# Binding an exposed strand and its neighboring loops on BioY

How can a small protein grip a surface rich in charged side chains and polar backbone? Water already serves such groups well, so a binder must compensate for the water it displaces. This site on the biotin transporter BioY poses that problem across helices, strands and loops.

The target sequence, which may be one domain of the protein: MFRLETEVDKERRILLGRRLHDDNWDGSPELRALRSTPAEHEVPLEVWLLDDAGELAGGMSGRTWAYWLHVDLLWVDARHRGLGLGSRLLAEAESLARDGRACTRSRLETWGFQAPDFYRKQGYEVVGEVEDYPPGVSEFILVKRLDRPAGRPPRGPRGRFPGRRGRRR

The starting minibinder, 86 residues long: MYVILVIYNSPDGEILWRSSQLVKEEEVLEKLKETLEEVKEKLKKDPNIKVFVNLFVFESEYGIEEKALTREFTEDVLEEFEKLLK

Co-folded model of the target and the binder:
């Protein structure tokens, strides 16, 4: 009746994602409400810091979806650290997401040995921890409200989390 | 796939109005020009608002590996969006 195959297959993965998207939108009025809004599509958002020679000195890469910014990468060259450039990159990304794309929240994941204090100083709060990812290291999940001053407690939304199509669900 | 998104903000950052258009490749430059003229006319009527214009370009069926540009409106912003389309 059924058989299982285990080879990696890009075409099947793409189709699976489309099928899951359709099922999720059929099953959720909240997801359908994203249609024809600023938040409908997952869209890259990037901020680059270049030196005088045009070489990469730092950057931020992420995406916006569902009125959220997801910060994927934030890096500043070691030769330029300690100058507030990381916070400047993050603030620019947050401003573009908030003002340009109507985002109200930001999220990211970082390891405990990286700079979680950096993100807390920027107004992020830890909302979760995944232990042993990798073994011996915790990954922290942090969030921030963009439509309020940093450090102010938000009114809590009722425990619903928007998902990305086919990637996190 | 091409999306033109406009966000109209109060000076305090509240969203006053928003508009999103899905456009075909052959129509995108013409629709973008029309949209920027509409923004220009609205700014004449209410010069204290801040307006952001987005152009999103999706090259895959699921929008991965796409181009995007977000800018606060200026009368010269069209040139930046034209570069994205090239």
């Amino acid at each position: 009746m059924f058989r299982l195959e285990t080879e990696v297959d890009k075409e099947r993965r793409i189709l699976l994602g489309r099928r899951l998207h359709d099922d999720n939108w059929d099953g959720s009025p909240e997801l359908r409400a994203l249609r024809s809004t600023p938040a409908e599509h997952e869209v890259p958002l990037e901020v680059w810091l270049l030196d005088d020679a045009g070489e990469l000195a730092g950057g931020m890469s992420g995406r916006t979806w569902a009125y959220w910014l997801h910060v994927d990468l934030l890096w500043v060259d070691a030769r330029h650290r300690g100058l507030g450039l990381g916070s400047r990159l993050l603030a620019e990304a947050e401003s573009l997401a908030r003002d340009g794309r109507a985002c109200t929240r930001s999220r990211l994941e970082t390891w405990g040995f990286q700079a979680p204090d950096f993100y807390r100083k920027q107004g992020y709060e830890v909302v979760g921890e995944v232990e042993d990812y990798p073994p011996g290291v915790s990954e922290f999940i942090l969030v921030k409200r963009l439509d309020r001053p940093a450090g102010r407690p938000p009114r809590g939304p009722r425990g619903r989390f928007p998902g990305r199509r086919g990637r996190r669900r | 796939m091409y999306v033109i998104l406009v966000i109209y903000n109060s000076p305090d950052g509240e969203i006053l109005w928003r508009s999103s258009q899905l456009v075909k490749e052959e129509e995108v430059l013409e629709k973008l020009k029309e949209t920027l003229e509409e923004v220009k006319e609205k700014l004449k009527k209410d010069p204290n608002i801040k307006v952001f214009v987005n152009l999103f370009v999706f090259e895959s069926e699921y929008g991965i590996e796409e181009k995007a540009l977000t800018r606060e409106f200026t009368e010269d912003v069209l040139e930046e969006f034209e570069k994205l389309l090239k």

All structures here come from modelling, and their binding effects are predicted rather than measured. Each variant makes one change to the parent sequence, meaning the best binder design so far.

## 1. F58L

Binder F58 lies in strand 3, and its partners are unknown because the starting design has no reliable placement on the target. Should F58L go into the next round?

It is optional: predicted binding seems unaffected, and the parent sequence stays. The leucine variant cannot be placed reliably either, so contacts offer no explanation.

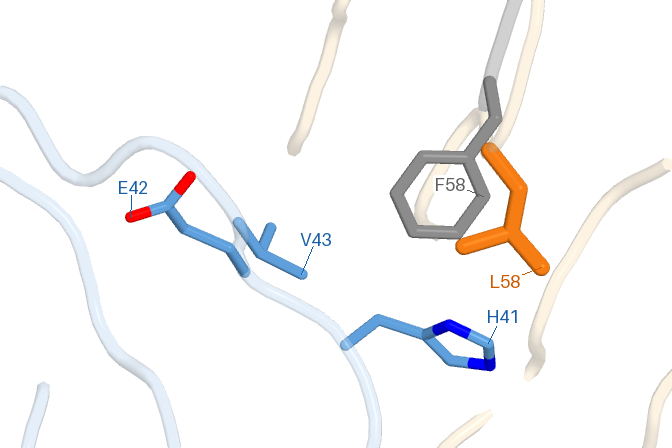
F58L near target H41, E42 and V43, with the old side chain gray, the new one orange and target residues blue. The close-ups each come from a single predicted structure, whose polar contacts are dashed; the discussion ignores those that don't recur across predictions.

## 2. L5N

Binder L5, in strand 1, has no assignable partners. Could L5N strengthen binding?

No, it is predicted to reduce binding and is dropped. Placement remains uncertain, but asparagine generally suits strands less well than leucine, which may contribute.

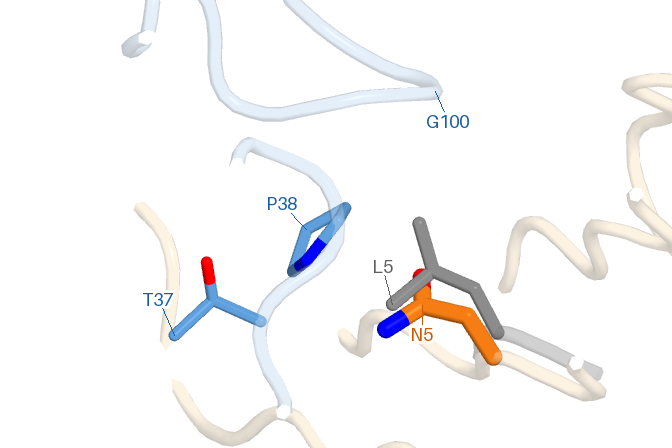
L5N with target T37, P38 and G100.

## 3. Y62T

Binder Y62 sits in a loop, its contacts unresolved. If Y62T were made, would binding suffer?

No, it is expected to hold steady, and the parent sequence is kept. With the binding geometry still unsettled, this says little about the ring's role.

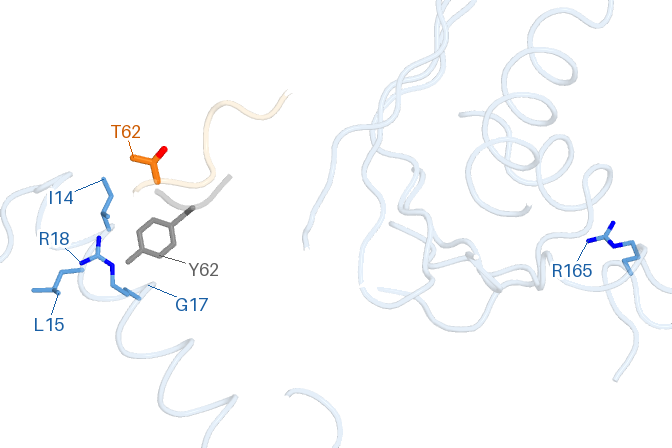
Y62T with target I14, L15, G17, R18 and R165.

## 4. A68V

Binder A68, in strand 4, has no dependable contacts. Does the A68V variant bind less or more tightly than the parent sequence?

Less tightly, by prediction, so alanine stays. There is no trustworthy interface to show why the branched side chain does worse.

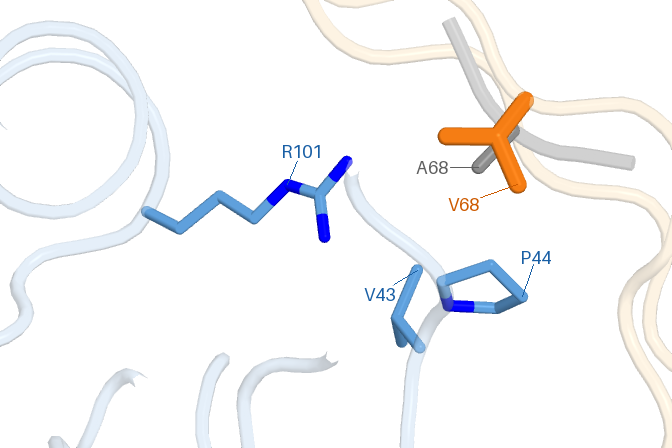
A68V with target V43, P44 and R101.

## 5. N54L

Binder N54 is a polar residue in strand 3 whose partners are uncertain. Does N54L make the binder bind better?

No, modelled binding is worse, and the change is discarded. Leucine gives up side-chain hydrogen bonding, but without a settled placement that explanation is only a guess.

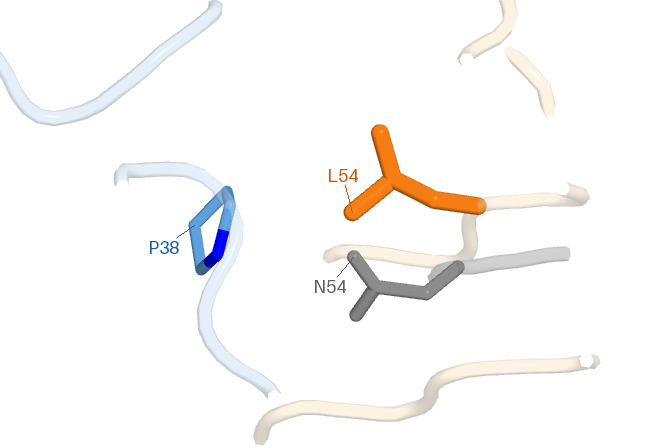
N54L near target P38, with the old binder laid onto the new pose.

## 6. E65A

Binder E65 puts a negative charge on strand 4, with no established partner. Should E65A go into the next round?

Yes; predicted binding improves greatly, and this variant becomes the parent sequence. The binder now has a defined placement, in which A65 makes a backbone-to-backbone hydrogen bond with target E42 and rests against target V43. Glutamate has the same backbone groups, so the likely benefit is removing a long, charged side chain that would repel target E42 or be costly to bury.

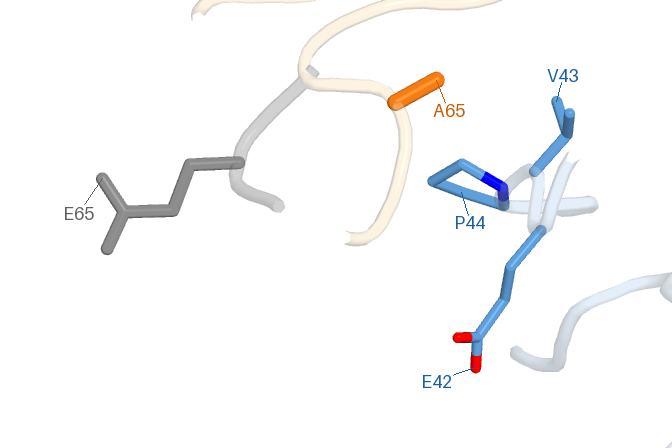
E65A near target E42, V43 and P44, with the old binder laid onto the new pose.

## 7. L22K

Binder L22, in strand 2, makes no lasting contact with the target. Could L22K strengthen binding?

Yes, it is predicted to boost binding and is carried forward. K22 forms a salt bridge with target E40, and binder T70 gains packing against target G100. The gain plausibly comes from giving an acidic loop residue a complementary charge.

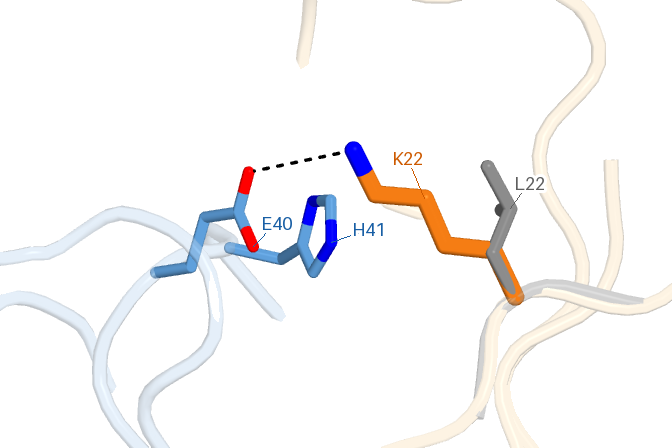
L22K near target E40 and H41, with the old binder laid onto the new pose.

## 8. F52L

Binder F52, in strand 3, lies against target D99 and G100 at the end of a helix. If F52L were made, would binding suffer?

Yes, computed binding suffers badly, so phenylalanine stays. Leucine touches the same residues, but binder T70 loses its packing against target G100 and its hydrogen bond to target R101. Glycine leaves the backbone exposed, and a broad, flat ring probably covers it better while supporting neighboring contacts.

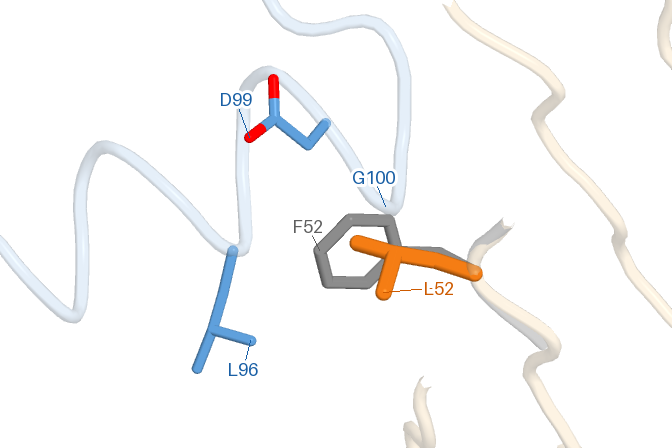
F52L with target L96, D99 and G100.

## 9. R18F

Binder R18, in strand 2, leans on target P38. Does the R18F variant bind less or more tightly than the parent sequence?

More tightly, by prediction, and the change is adopted. F18 touches both T37 and P38 of the target. A neutral ring may suit this loop better than a long, charged arginine, though the added contact need not be the cause.

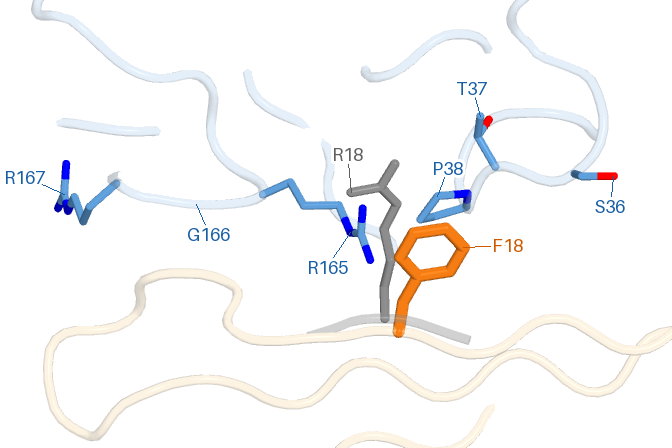
R18F with target S36, T37, P38 and R165 to R167.

## 10. F56L

Binder F56, in strand 3, contacts target V43 and R101. Does F56L make the binder bind better?

No, modelled binding weakens, and the change is dropped. Leucine keeps target V43 but loses R101, and the binder shifts. The ring probably supplies the reach to span both, along with a flat face suited to arginine.

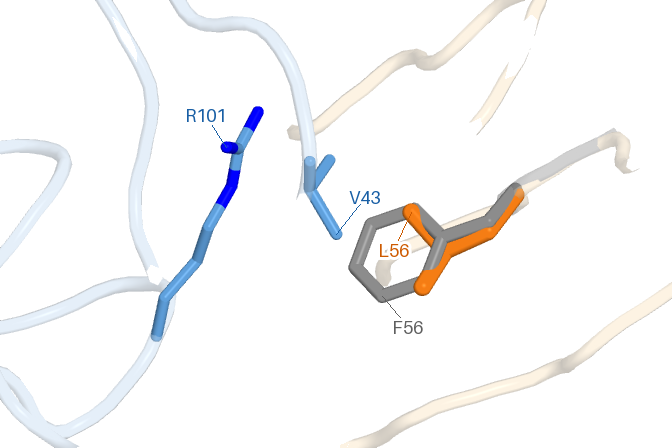
F56L with target V43 and R101.

## 11. F52E

Binder F52 still covers target D99 and G100 from strand 3. Should F52E go into the next round?

No; it is predicted to undermine binding severely. Glutamate touches both residues, but the binder moves. Repulsion from target D99 may contribute, yet neutral leucine also fares badly here, which suggests the missing ring is the shared problem.

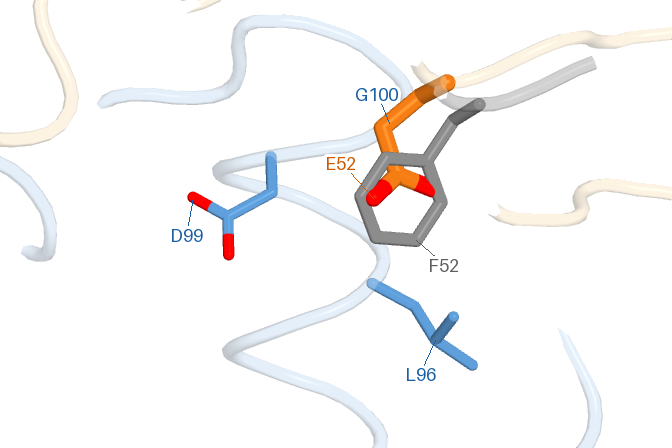
F52E with target L96, D99 and G100.

## 12. F18L

Binder F18, in strand 2, rests on target T37 and P38. Could F18L strengthen binding?

No, it is expected to reduce binding, so F18 remains. Leucine keeps target P38 but loses T37, the binder repositions, and binder W17 meets target P162. Leucine's branched shape may fit this spot poorly and disturb the wider interface.

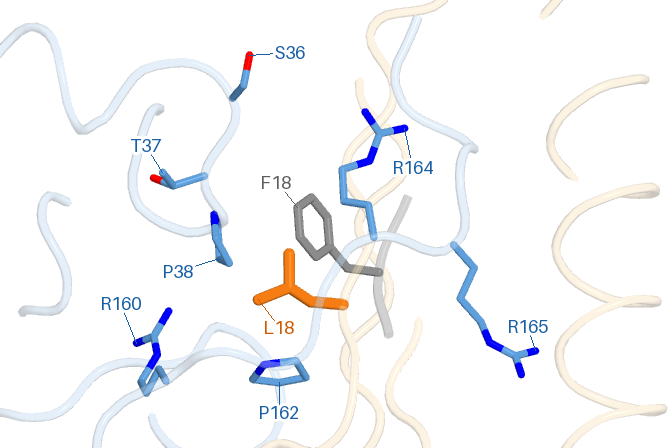
F18L with target S36, T37, P38, R160, P162, R164 and R165.

## 13. N9Y

Binder N9, in strand 1, hydrogen-bonds to the backbone of target D99. If N9Y were made, would binding suffer?

Yes, predicted binding suffers, and asparagine is retained. Tyrosine bonds to the backbones of target R98 and D99 and presses against D99, but the binder shifts. Binder I7 trades target P38 and G100 for R101. The bulkier residue seems to gain local contacts at the expense of packing nearby.

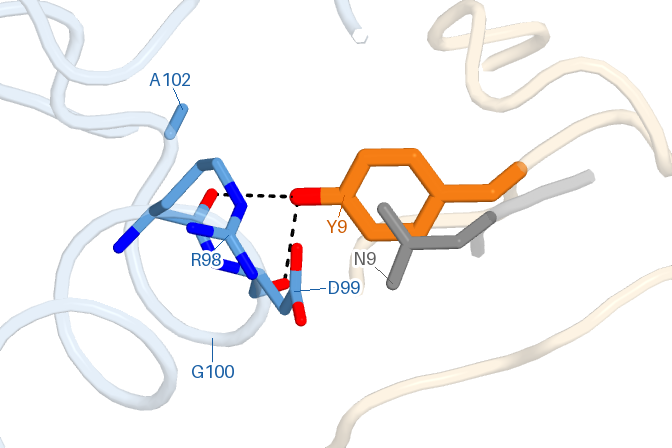
N9Y with target R98, D99, G100 and A102.

## 14. E14K

Binder E14 sits in a loop without a consistent target partner. Does the E14K variant bind less or more tightly than the parent sequence?

About equally, by prediction, so the change is not kept. Lysine finds no stable partner either, which probably explains why reversing the charge matters little.

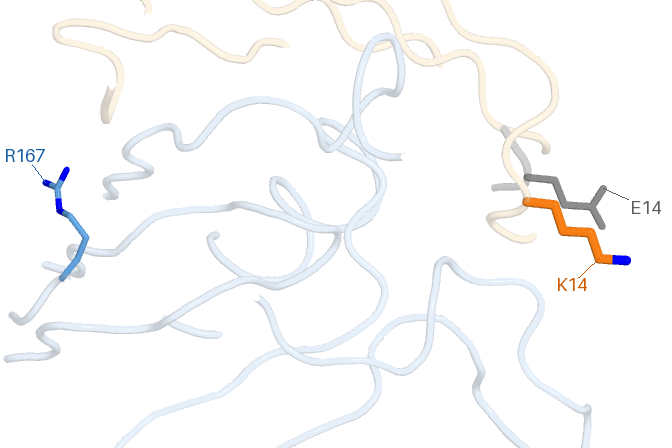
E14K with target R167.

## 15. F18N

From strand 2, binder F18 continues to contact target T37 and P38. Does F18N make the binder bind better?

No, computed binding stays about the same, and F18 is kept. Asparagine touches only target P38, as leucine does, yet avoids leucine's penalty. The contacts do not explain the difference, and neither the ring nor its contact with target T37 appears essential.

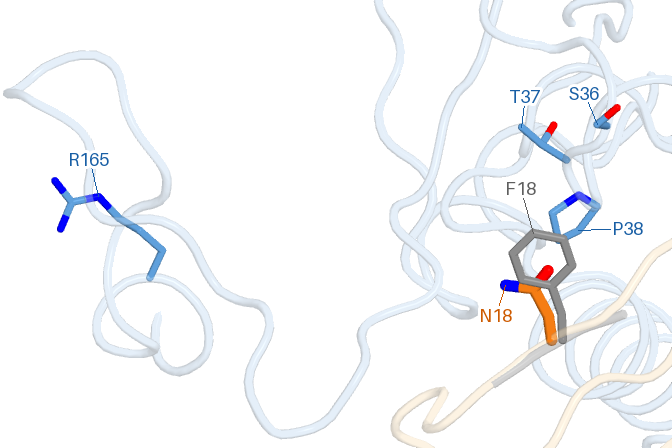
F18N with target S36, T37, P38 and R165.

## 16. A68W

Binder A68, in strand 4, only grazes target V43, P44 and R101. Should A68W go into the next round?

It is optional: predicted binding seems unaffected, and alanine stays. Tryptophan spreads across target V43, P44, L45 and E46. The cost of accommodating it may offset the added packing, but the contacts alone do not explain the tie.

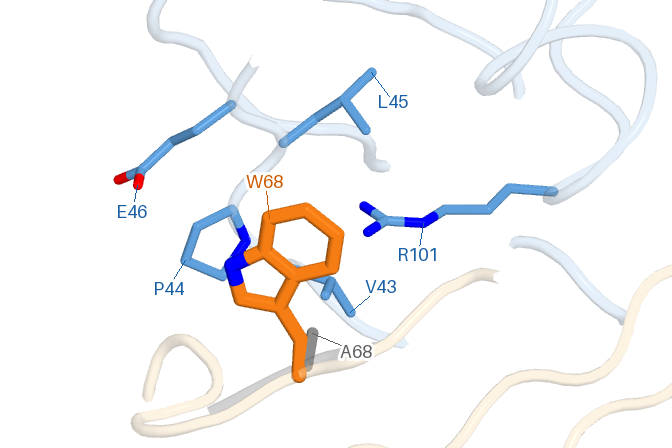
A68W with target V43, P44, L45, E46 and R101.

## What this target wants from a binder

The best design carries E65A+L22K+R18F and is predicted to bind far better than the start, with a confidently modelled interface.

Its sequence: MYVILVIYNSPDGEILWFSSQKVKEEEVLEKLKETLEEVKEKLKKDPNIKVFVNLFVFESEYGIAEKALTREFTEDVLEEFEKLLK

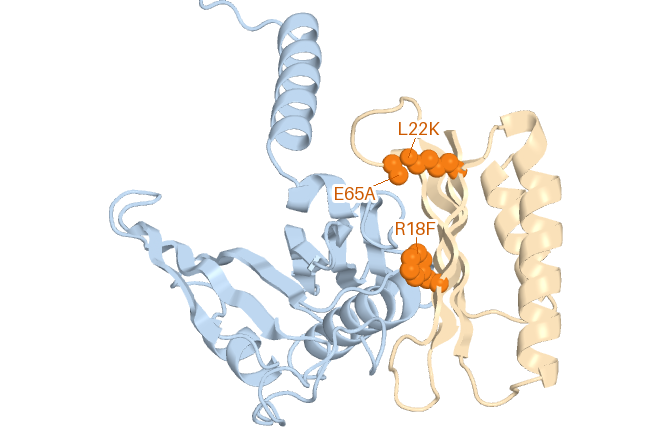
The final complex, with the target pale blue, the binder pale orange and side chains that differ from the start as orange spheres.

Along target residues E40 to V43, the predictions favor a close backbone approach and complementary charge. A small, neutral residue at binder position 65 accompanies backbone pairing with target E42, while lysine at binder position 22 meets target E40.

Around target D99 to R101, they favor aromatic rings at binder positions 52 and 56, especially 52. Compact asparagines at binder positions 9 and 54 hydrogen-bond to the target backbone, although position 54 is varied only before the binder has a defined placement. Beside target P38, binder position 18 does about equally well with phenylalanine or asparagine.

Further packing completes the modelled interface: binder L5 and I7 against target P38, binder V3 and F58 against target H41, binder Y62 against target R18 and H21, and binder I64 against target E42 to P44 and R63.

The predictions argue against glutamate at binder positions 52 and 65, leucine in place of the rings at 18, 52 and 56, and a bulky tyrosine at 9. They favor side chains that preserve the fit of the whole interface over those that merely touch more of the target.